Scientist: The target is the sporulation initiation factor Spo0A C-terminal domain-containing protein from Lachnospiraceae.

Its sequence is: MDRKRAKEIIKAIAKREGKDEKVIREEMKEAINTGYMNAGKQEIWVDLFGANHIPDPEEFIMRISSRVKGEYEVRRMIF

The starting minibinder is: SVEEEFAEILGALREMVREGILNAEQFKIFKEAFEEILEKEGYTEDQKRKVKALLDEIAREAERLDQ

A model of the two together, with the target as the first chain:
């Protein structure tokens, strides 16, 4: 997934919720910040986004989708 | 599996809900993002059903804890 496709997903969320895209982005940014700062014991969050980096909404979507699909493809290739 | 990878990521969010760090409204934002990923990225109906069930379970738990 690339950033352009992630932006399309954010637009779809905004349409679904009947909210301005800017509002959705700010709500996502706040939720991501809360999750990242409090997930220090959970290695998966550091693996997704790196230490000392808070992802923007597009990067959040990109990293999750790539992790799920990337892990599946690697396992298939090896085994 | 795809389901297991989603469950691992969602497990982190679930723990934050249980600890009172994320409220139901905040978790709903994550749930909406996961649902759009499921719909747009070509997962099977079985995969979507299983992951959506987990999302709904966490959302119900967050709502109970908000009260």
């Amino acid at each position: 997934m690339d950033r352009k496709r992630a932006k399309e997903i954010i637009k779809a969320i905004a349409k679904r919720e009947g909210k301005d895209e800017k509002v959705i982005r700010e709500e996502m940014k706040e939720a991501i910040n809360t999750g990242y700062m409090n997930a220090g014991k959970q290695e998966i969050w550091v693996d997704l986004f790196g230490a000392n980096h808070i992802p923007d909404p597009e990067e959040f979507i990109m990293r999750i989708s790539s992790r799920v699909k990337g892990e599946y493809e690697v396992r298939r290739m090896i085994f | 599996s795809v389901e297991e990878e989603f469950a691992e990521i969602l497990g982190a969010l679930r723990e934050m809900v249980r600890e009172g760090i994320l409220n139901a409204e905040q978790f709903k934002i994550f749930k909406e993002a996961f649902e759009e990923i499921l719909e747009k990225e070509g997962y099977t109906e079985d995969q979507k059903r299983k992951v959506k069930a987990l999302l709904d379970e966490i959302a119900r738990e967050a709502e109970r804890l908000d009260q």

Colleague: All structures and binding outcomes here are computational predictions, not measurements.

Scientist: What happens in the first trial, with binder mutations F34K and K40I?

Colleague: Predicted binding is greatly reduced. In the starting binder's second helix, Phe34 rests against target Ile64, while Lys40 touches target Ile9 and makes a backbone hydrogen bond with target Arg5. The variant cannot be placed reliably. Burying a lysine at 34 may be costly, but neither mutation is tested alone.

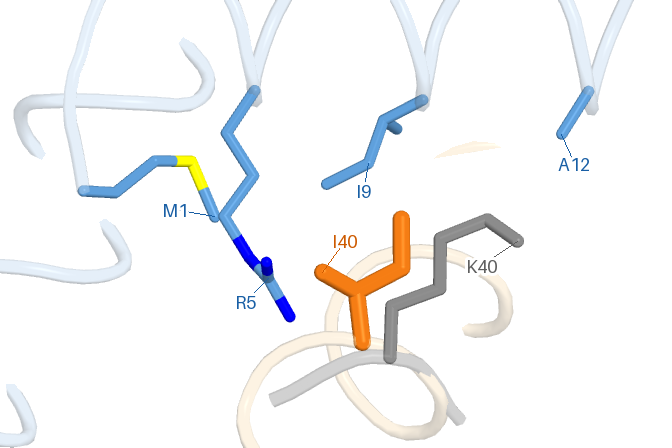
K40I overlaid on the earlier pose near target Arg5 and Ile9, with the old side chain gray, the new one orange and target residues blue. Each close-up shows one of several predicted models, with close polar atoms joined by dashes; the text follows the consensus of the predictions, so the two can differ.

Scientist: And I37F, on the same helix?

Colleague: Computed binding goes down sharply, so the starting design stays. Binder Ile37 sits against target Ile61. The ring may be too bulky there, though the variant gives no trustworthy pose to check.

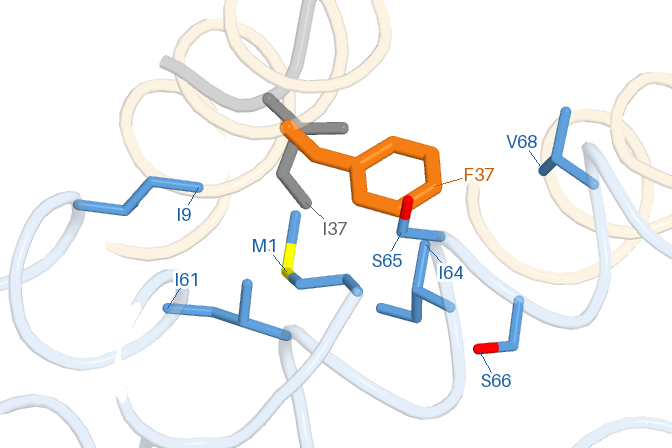
I37F overlaid on the earlier pose, near target Ile61, Ile64 and Ser65.

Scientist: What does A33V do?

Colleague: The modelled interface improves, making this the best design so far. Ala33, in the binder's second helix, only grazes target Ile13 and Met28. Valine nestles against target Met28, Phe60 and Ile61, apparently filling a hydrophobic gap. It carries forward, even though binder Glu35 loses its salt bridge to target Arg16.

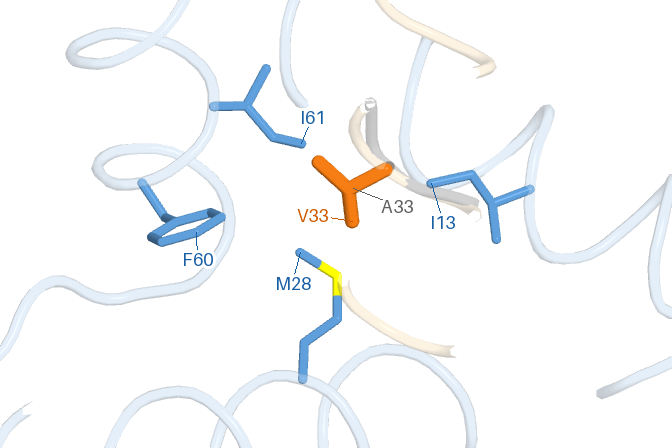
A33V among target Ile13, Met28, Phe60 and Ile61.

Scientist: From there, what about M16L with V33L?

Colleague: The pair is computed to be unfavorable. In the binder's first helix, Met16 touches target Gly35 and Ala39, and leucine keeps only the latter. Binder Leu33 retains valine's partners and adds target Ile13. The cost could be lost contact at 16 or crowding at 33.

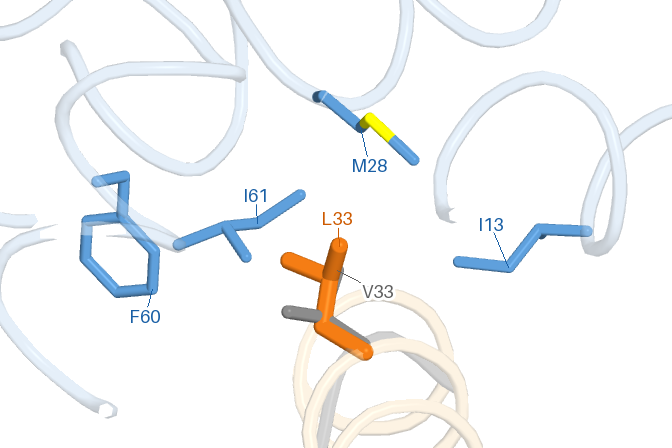
V33L beside target Ile13, Met28, Phe60 and Ile61.

Scientist: How does E41L fare?

Colleague: Predicted binding is reduced. Glu41, in the loop after the binder's second helix, forms salt bridges with target Arg5 and Lys69, plus a backbone hydrogen bond with the latter. Leucine touches target Met1, Ser65 and Lys69 but loses those polar links, suggesting that this basic patch prefers an acid.

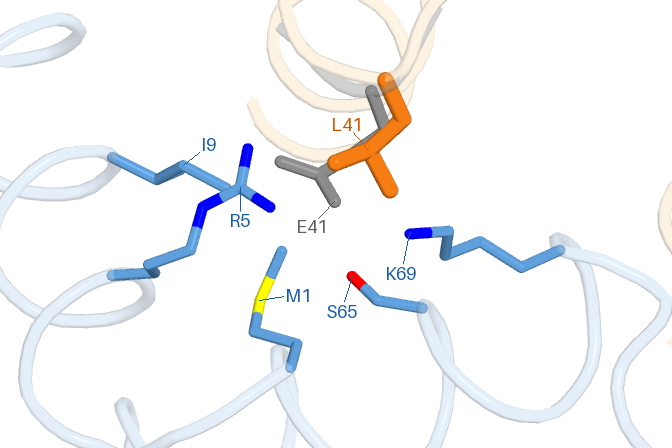
E41L with target Met1, Arg5, Ser65 and Lys69.

Scientist: What about I29K?

Colleague: Computed binding goes down. Ile29, in the binder's second helix, lies across target Glu27, Met28 and Ala31. Lysine keeps only the Glu27 contact and forms no salt bridge, so it seems to surrender hydrophobic packing for little return.

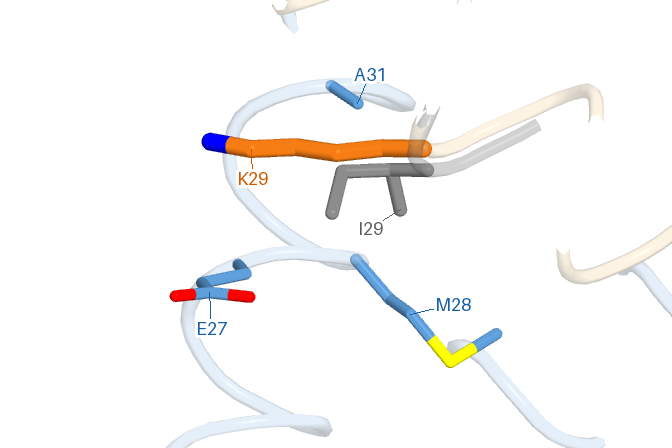
I29K near target Glu27, Met28 and Ala31.

Scientist: And I9F, in the binder's first helix?

Colleague: The modelled interface deteriorates. Binder Ile9 meets target Ile44 and Leu48, and phenylalanine trades Ile44 for target Ile64. Distant contacts shift too, including the loss of binder Tyr43's contact with target Lys69. The larger ring may disturb how the binder sits.

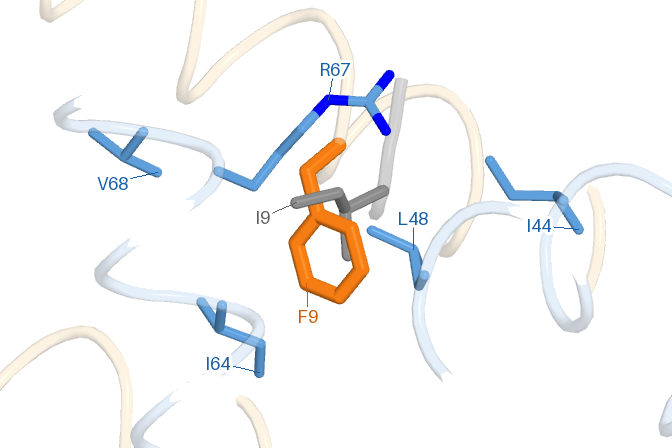
I9F among target Ile44, Leu48 and Ile64.

Scientist: What if I29K comes with F30E?

Colleague: Predicted binding is greatly reduced, and no dependable pose emerges. Phe30, in the binder's second helix, normally rests on target Ala31, Ile32 and Phe60. Since I29K alone costs less, a carboxylate in that nonpolar patch probably adds to the damage. The best design so far still carries only A33V.

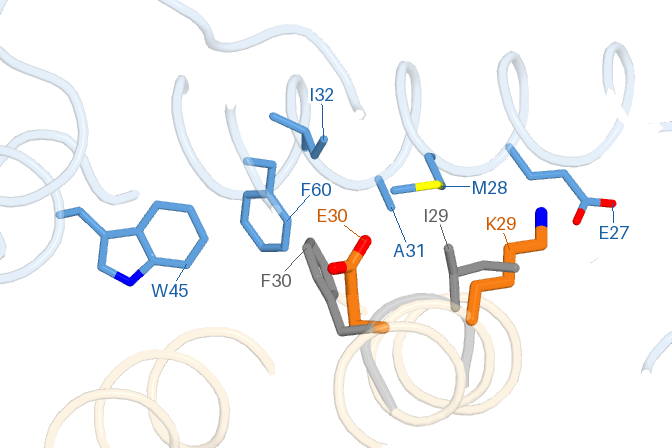
I29K and F30E overlaid on the earlier pose, near target Glu27, Ala31, Ile32 and Phe60.

Scientist: How do E5R and E32L do together?

Colleague: Computed binding goes up substantially, and both carry forward. On the first helix, binder Glu5 has a salt bridge to target Arg67. Arginine gives that up but hydrogen bonds to the backbone of target Val68, still lying against that residue. On the second helix, binder Glu32 sits near the like-charged target Glu17, whereas leucine touches both Glu17 and target Ile13. Replacing repulsion with hydrophobic contact is a plausible benefit, but the trial cannot divide the credit.

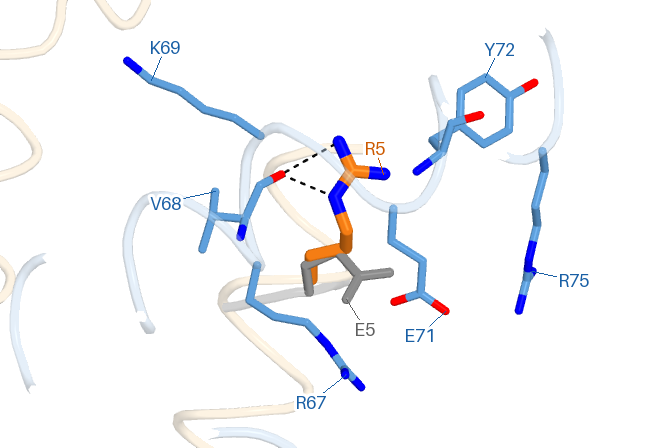
E5R beside target Arg67, Val68 and Glu71.

Scientist: What about F30K with I37L?

Colleague: The modelled interface deteriorates badly. Binder Lys30 only brushes target Ala31 and Phe60, losing the ring's contact with target Ile32. Binder Leu37 meets target Met1 and Ile9 instead of Ile61. Either mutation could loosen the hydrophobic center, and binder Ile29 also parts from target Ala31.

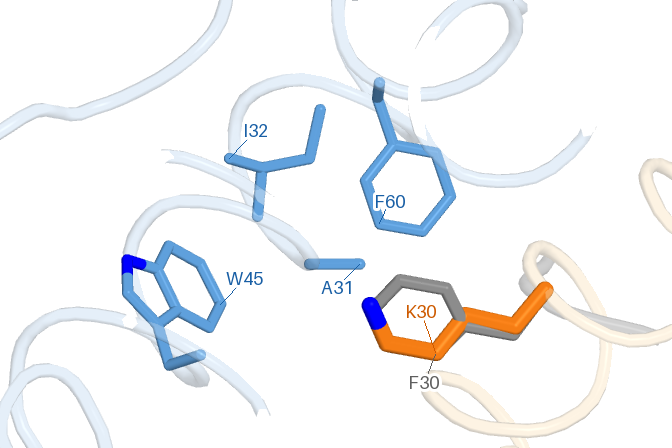
F30K near target Ala31, Ile32, Trp45 and Phe60.

Scientist: And E8D with I29A?

Colleague: That is computed to be strongly unfavorable. Glu8, in the binder's first helix, lies against target Ile44 and forms a salt bridge with target Arg67, while aspartate holds no stable contact. Binder Ala29 loses target Met28 and scarcely reaches target Glu27 and Ala31. Both replacements look too short, though their separate costs are unknown.

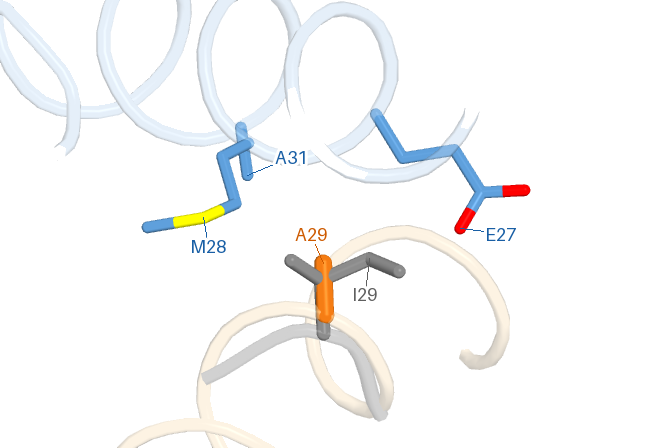
I29A opposite target Glu27, Met28 and Ala31.

Scientist: What does Q26R do?

Colleague: Predicted binding is improved, and the mutation joins the best design so far. Gln26, in the binder's second helix, hydrogen bonds to target Thr34. Arginine keeps such a bond and lies along target Glu30 and Ala31. Its reach probably helps, and its charge may suit that glutamate, although no salt bridge appears. Binder Ile37 also gains contact with target Ile64.

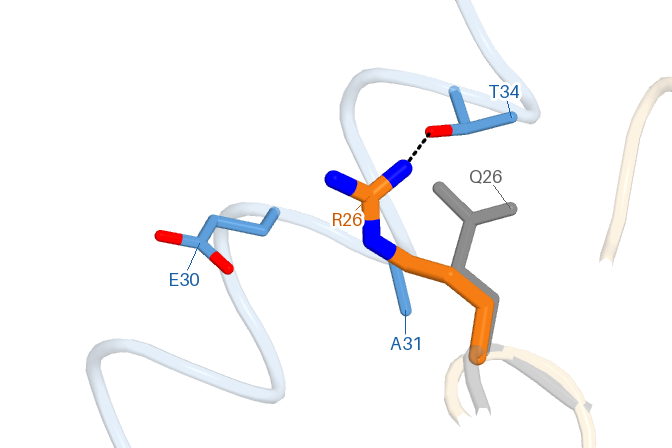
Q26R with target Glu30, Ala31 and Thr34.

Scientist: How about F34M with E41K?

Colleague: Computed binding goes down steeply. Binder Met34 still touches target Ile64, but binder Lys41 loses the salt bridges to target Arg5 and Lys69 and hardly reaches the latter. Positive charge likely suits this basic patch poorly, though losing the ring at 34 may contribute.

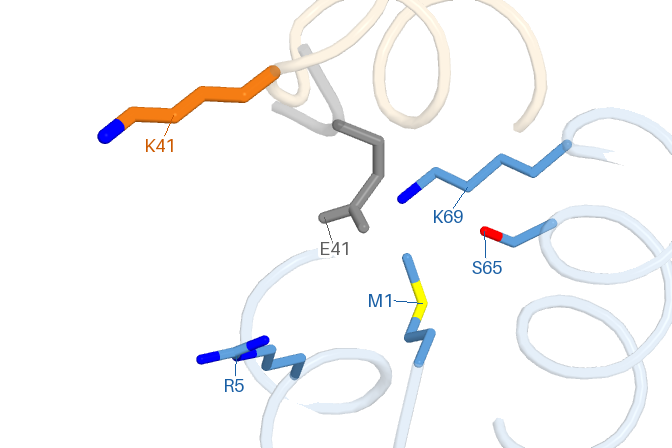
E41K near target Met1, Arg5, Ser65 and Lys69.

Scientist: And F30W with V33D?

Colleague: Predicted binding is severely reduced, with no reliable placement for the variant. Binder Phe30 and Val33 both lean on target Phe60, and the valine also meets target Met28. Tryptophan may overfill this space, and aspartate would bring charge into nonpolar surroundings. Either could be responsible.

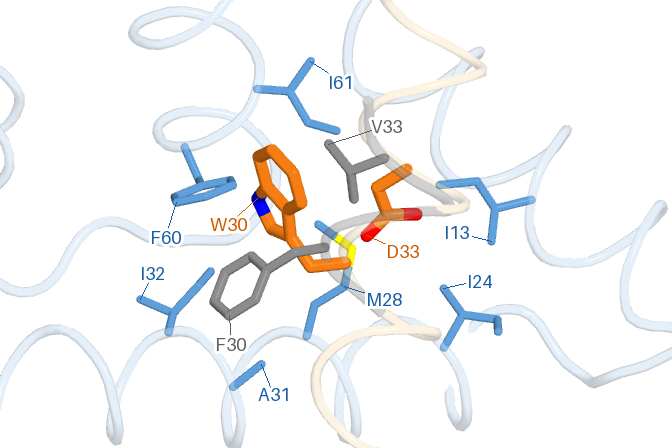
V33D and F30W overlaid on the earlier pose, near target Met28, Ile32 and Phe60.

Scientist: What happens with R5Q and A12L?

Colleague: The modelled interface improves, and both first-helix mutations are kept. Binder Arg5 at this stage hydrogen bonds to the backbone of target Arg67 and Val68. Glutamine bonds to target Arg67 and Glu71 while staying against Val68. Binder Ala12 only skims target Gln42 and Ile44, whereas leucine settles onto target Ala39 and Ile44. Binder Val2 also gains target Tyr72, although binder Glu4 comes near the like-charged target Glu71. The benefit could come from the hydrogen bonds, the fuller packing or both.

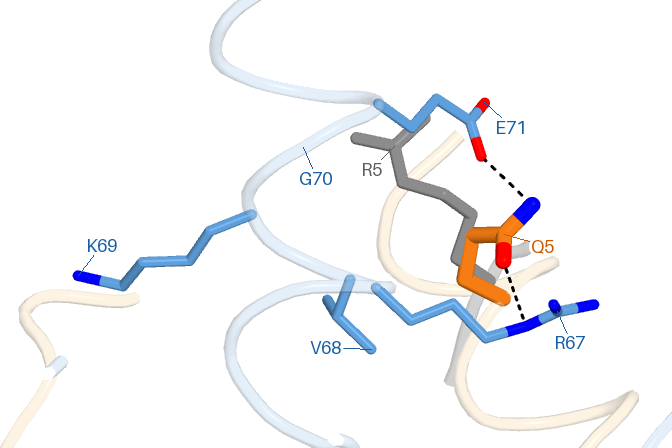
R5Q beside target Arg67, Val68 and Glu71.

Scientist: What about I29Y?

Colleague: It is computed to be unfavorable. Tyrosine gains a hydrogen bond to target Lys19 and still touches target Glu27, but loses isoleucine's contacts with target Met28 and Ala31. Like charges also approach: binder Glu25 nears target Glu27, and binder Lys28 nears target Lys19. As with lysine at 29, the lost nonpolar fit seems to matter.

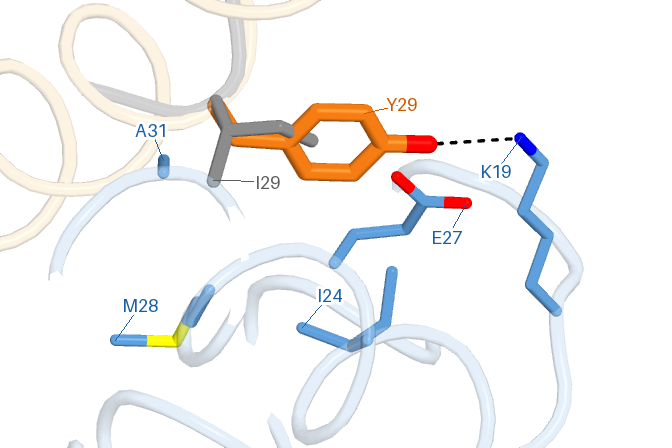
I29Y among target Lys19, Glu27, Met28 and Ala31.

Scientist: And E36R with E41L?

Colleague: Computed binding goes down markedly. Glu36, in the binder's second helix, touches target Ile9, Ala12 and Ile13 and forms a salt bridge with target Arg16. Arginine loses the Ile13 contact and puts positive charge beside Arg16. Binder Leu41 again forfeits the bridges to target Arg5 and Lys69. E41L alone costs less, albeit in an earlier design, so the charge reversal probably adds harm.

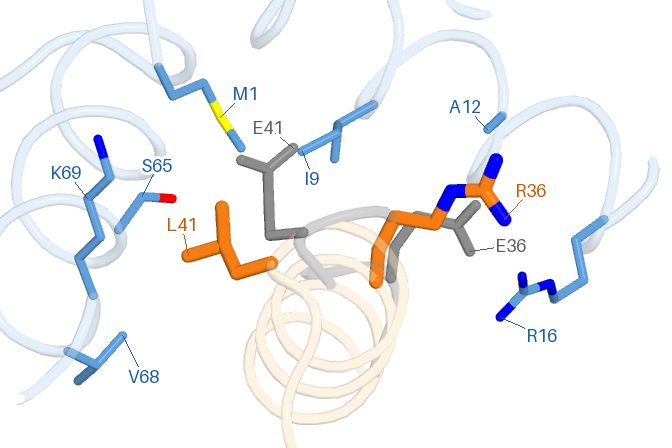
E41L and E36R with target Ile9, Ala12, Arg16, Ser65 and Lys69.

Scientist: Which design is best overall?

Colleague: The one from the R5Q and A12L trial. Relative to the start it carries E5Q, A12L, Q26R, E32L and A33V. Its predicted binding is greatly improved, and its interface is modelled with confidence.

Its sequence is: SVEEQFAEILGLLREMVREGILNAERFKIFKLVFEEILEKEGYTEDQKRKVKALLDEIAREAERLDQ

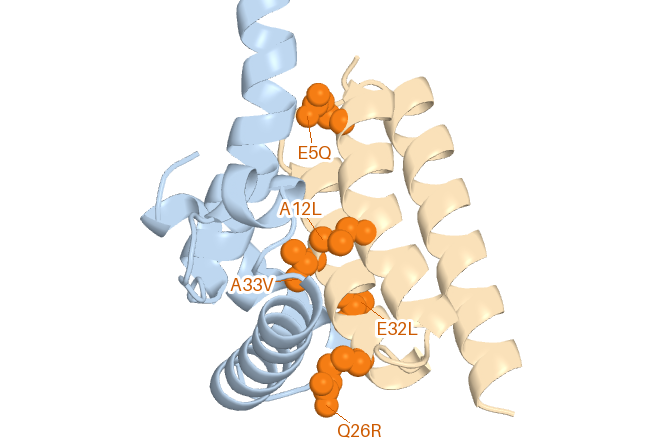
The whole final complex, with the target pale blue, the binder pale orange and side chains that differ from the start as orange spheres.

Scientist: So what does this target want from a binder?

Colleague: The predictions favor a closely fitted hydrophobic face on the binder's second helix. Ile29, Phe30 and Val33 cover the patch around target Met28, Ala31 and Phe60, while binder Phe34 and Ile37 meet target Ile64 and Ile61. On the first helix, binder Ile9 suits target Ile44 and Leu48. Leucines at binder positions 12 and 32 extend the packing, though each is tested only alongside another mutation.

Around that core, the predictions favor binder glutamates facing basic target residues: position 8 toward Arg67, 36 toward Arg16, and 41 toward Arg5 and Lys69, with the clearest evidence at 41. They also favor binder Arg26 near target Glu30 and Thr34, and possibly a hydrogen-bonding glutamine at binder position 5.

They argue against charges in the hydrophobic center, positive residues facing the basic patches, and shortening binder positions 8 and 29 together. Size needs care as well: valine is favored over alanine at 33, but aromatic rings in place of the binder's isoleucines at 9, 29 and 37 all reduce predicted binding.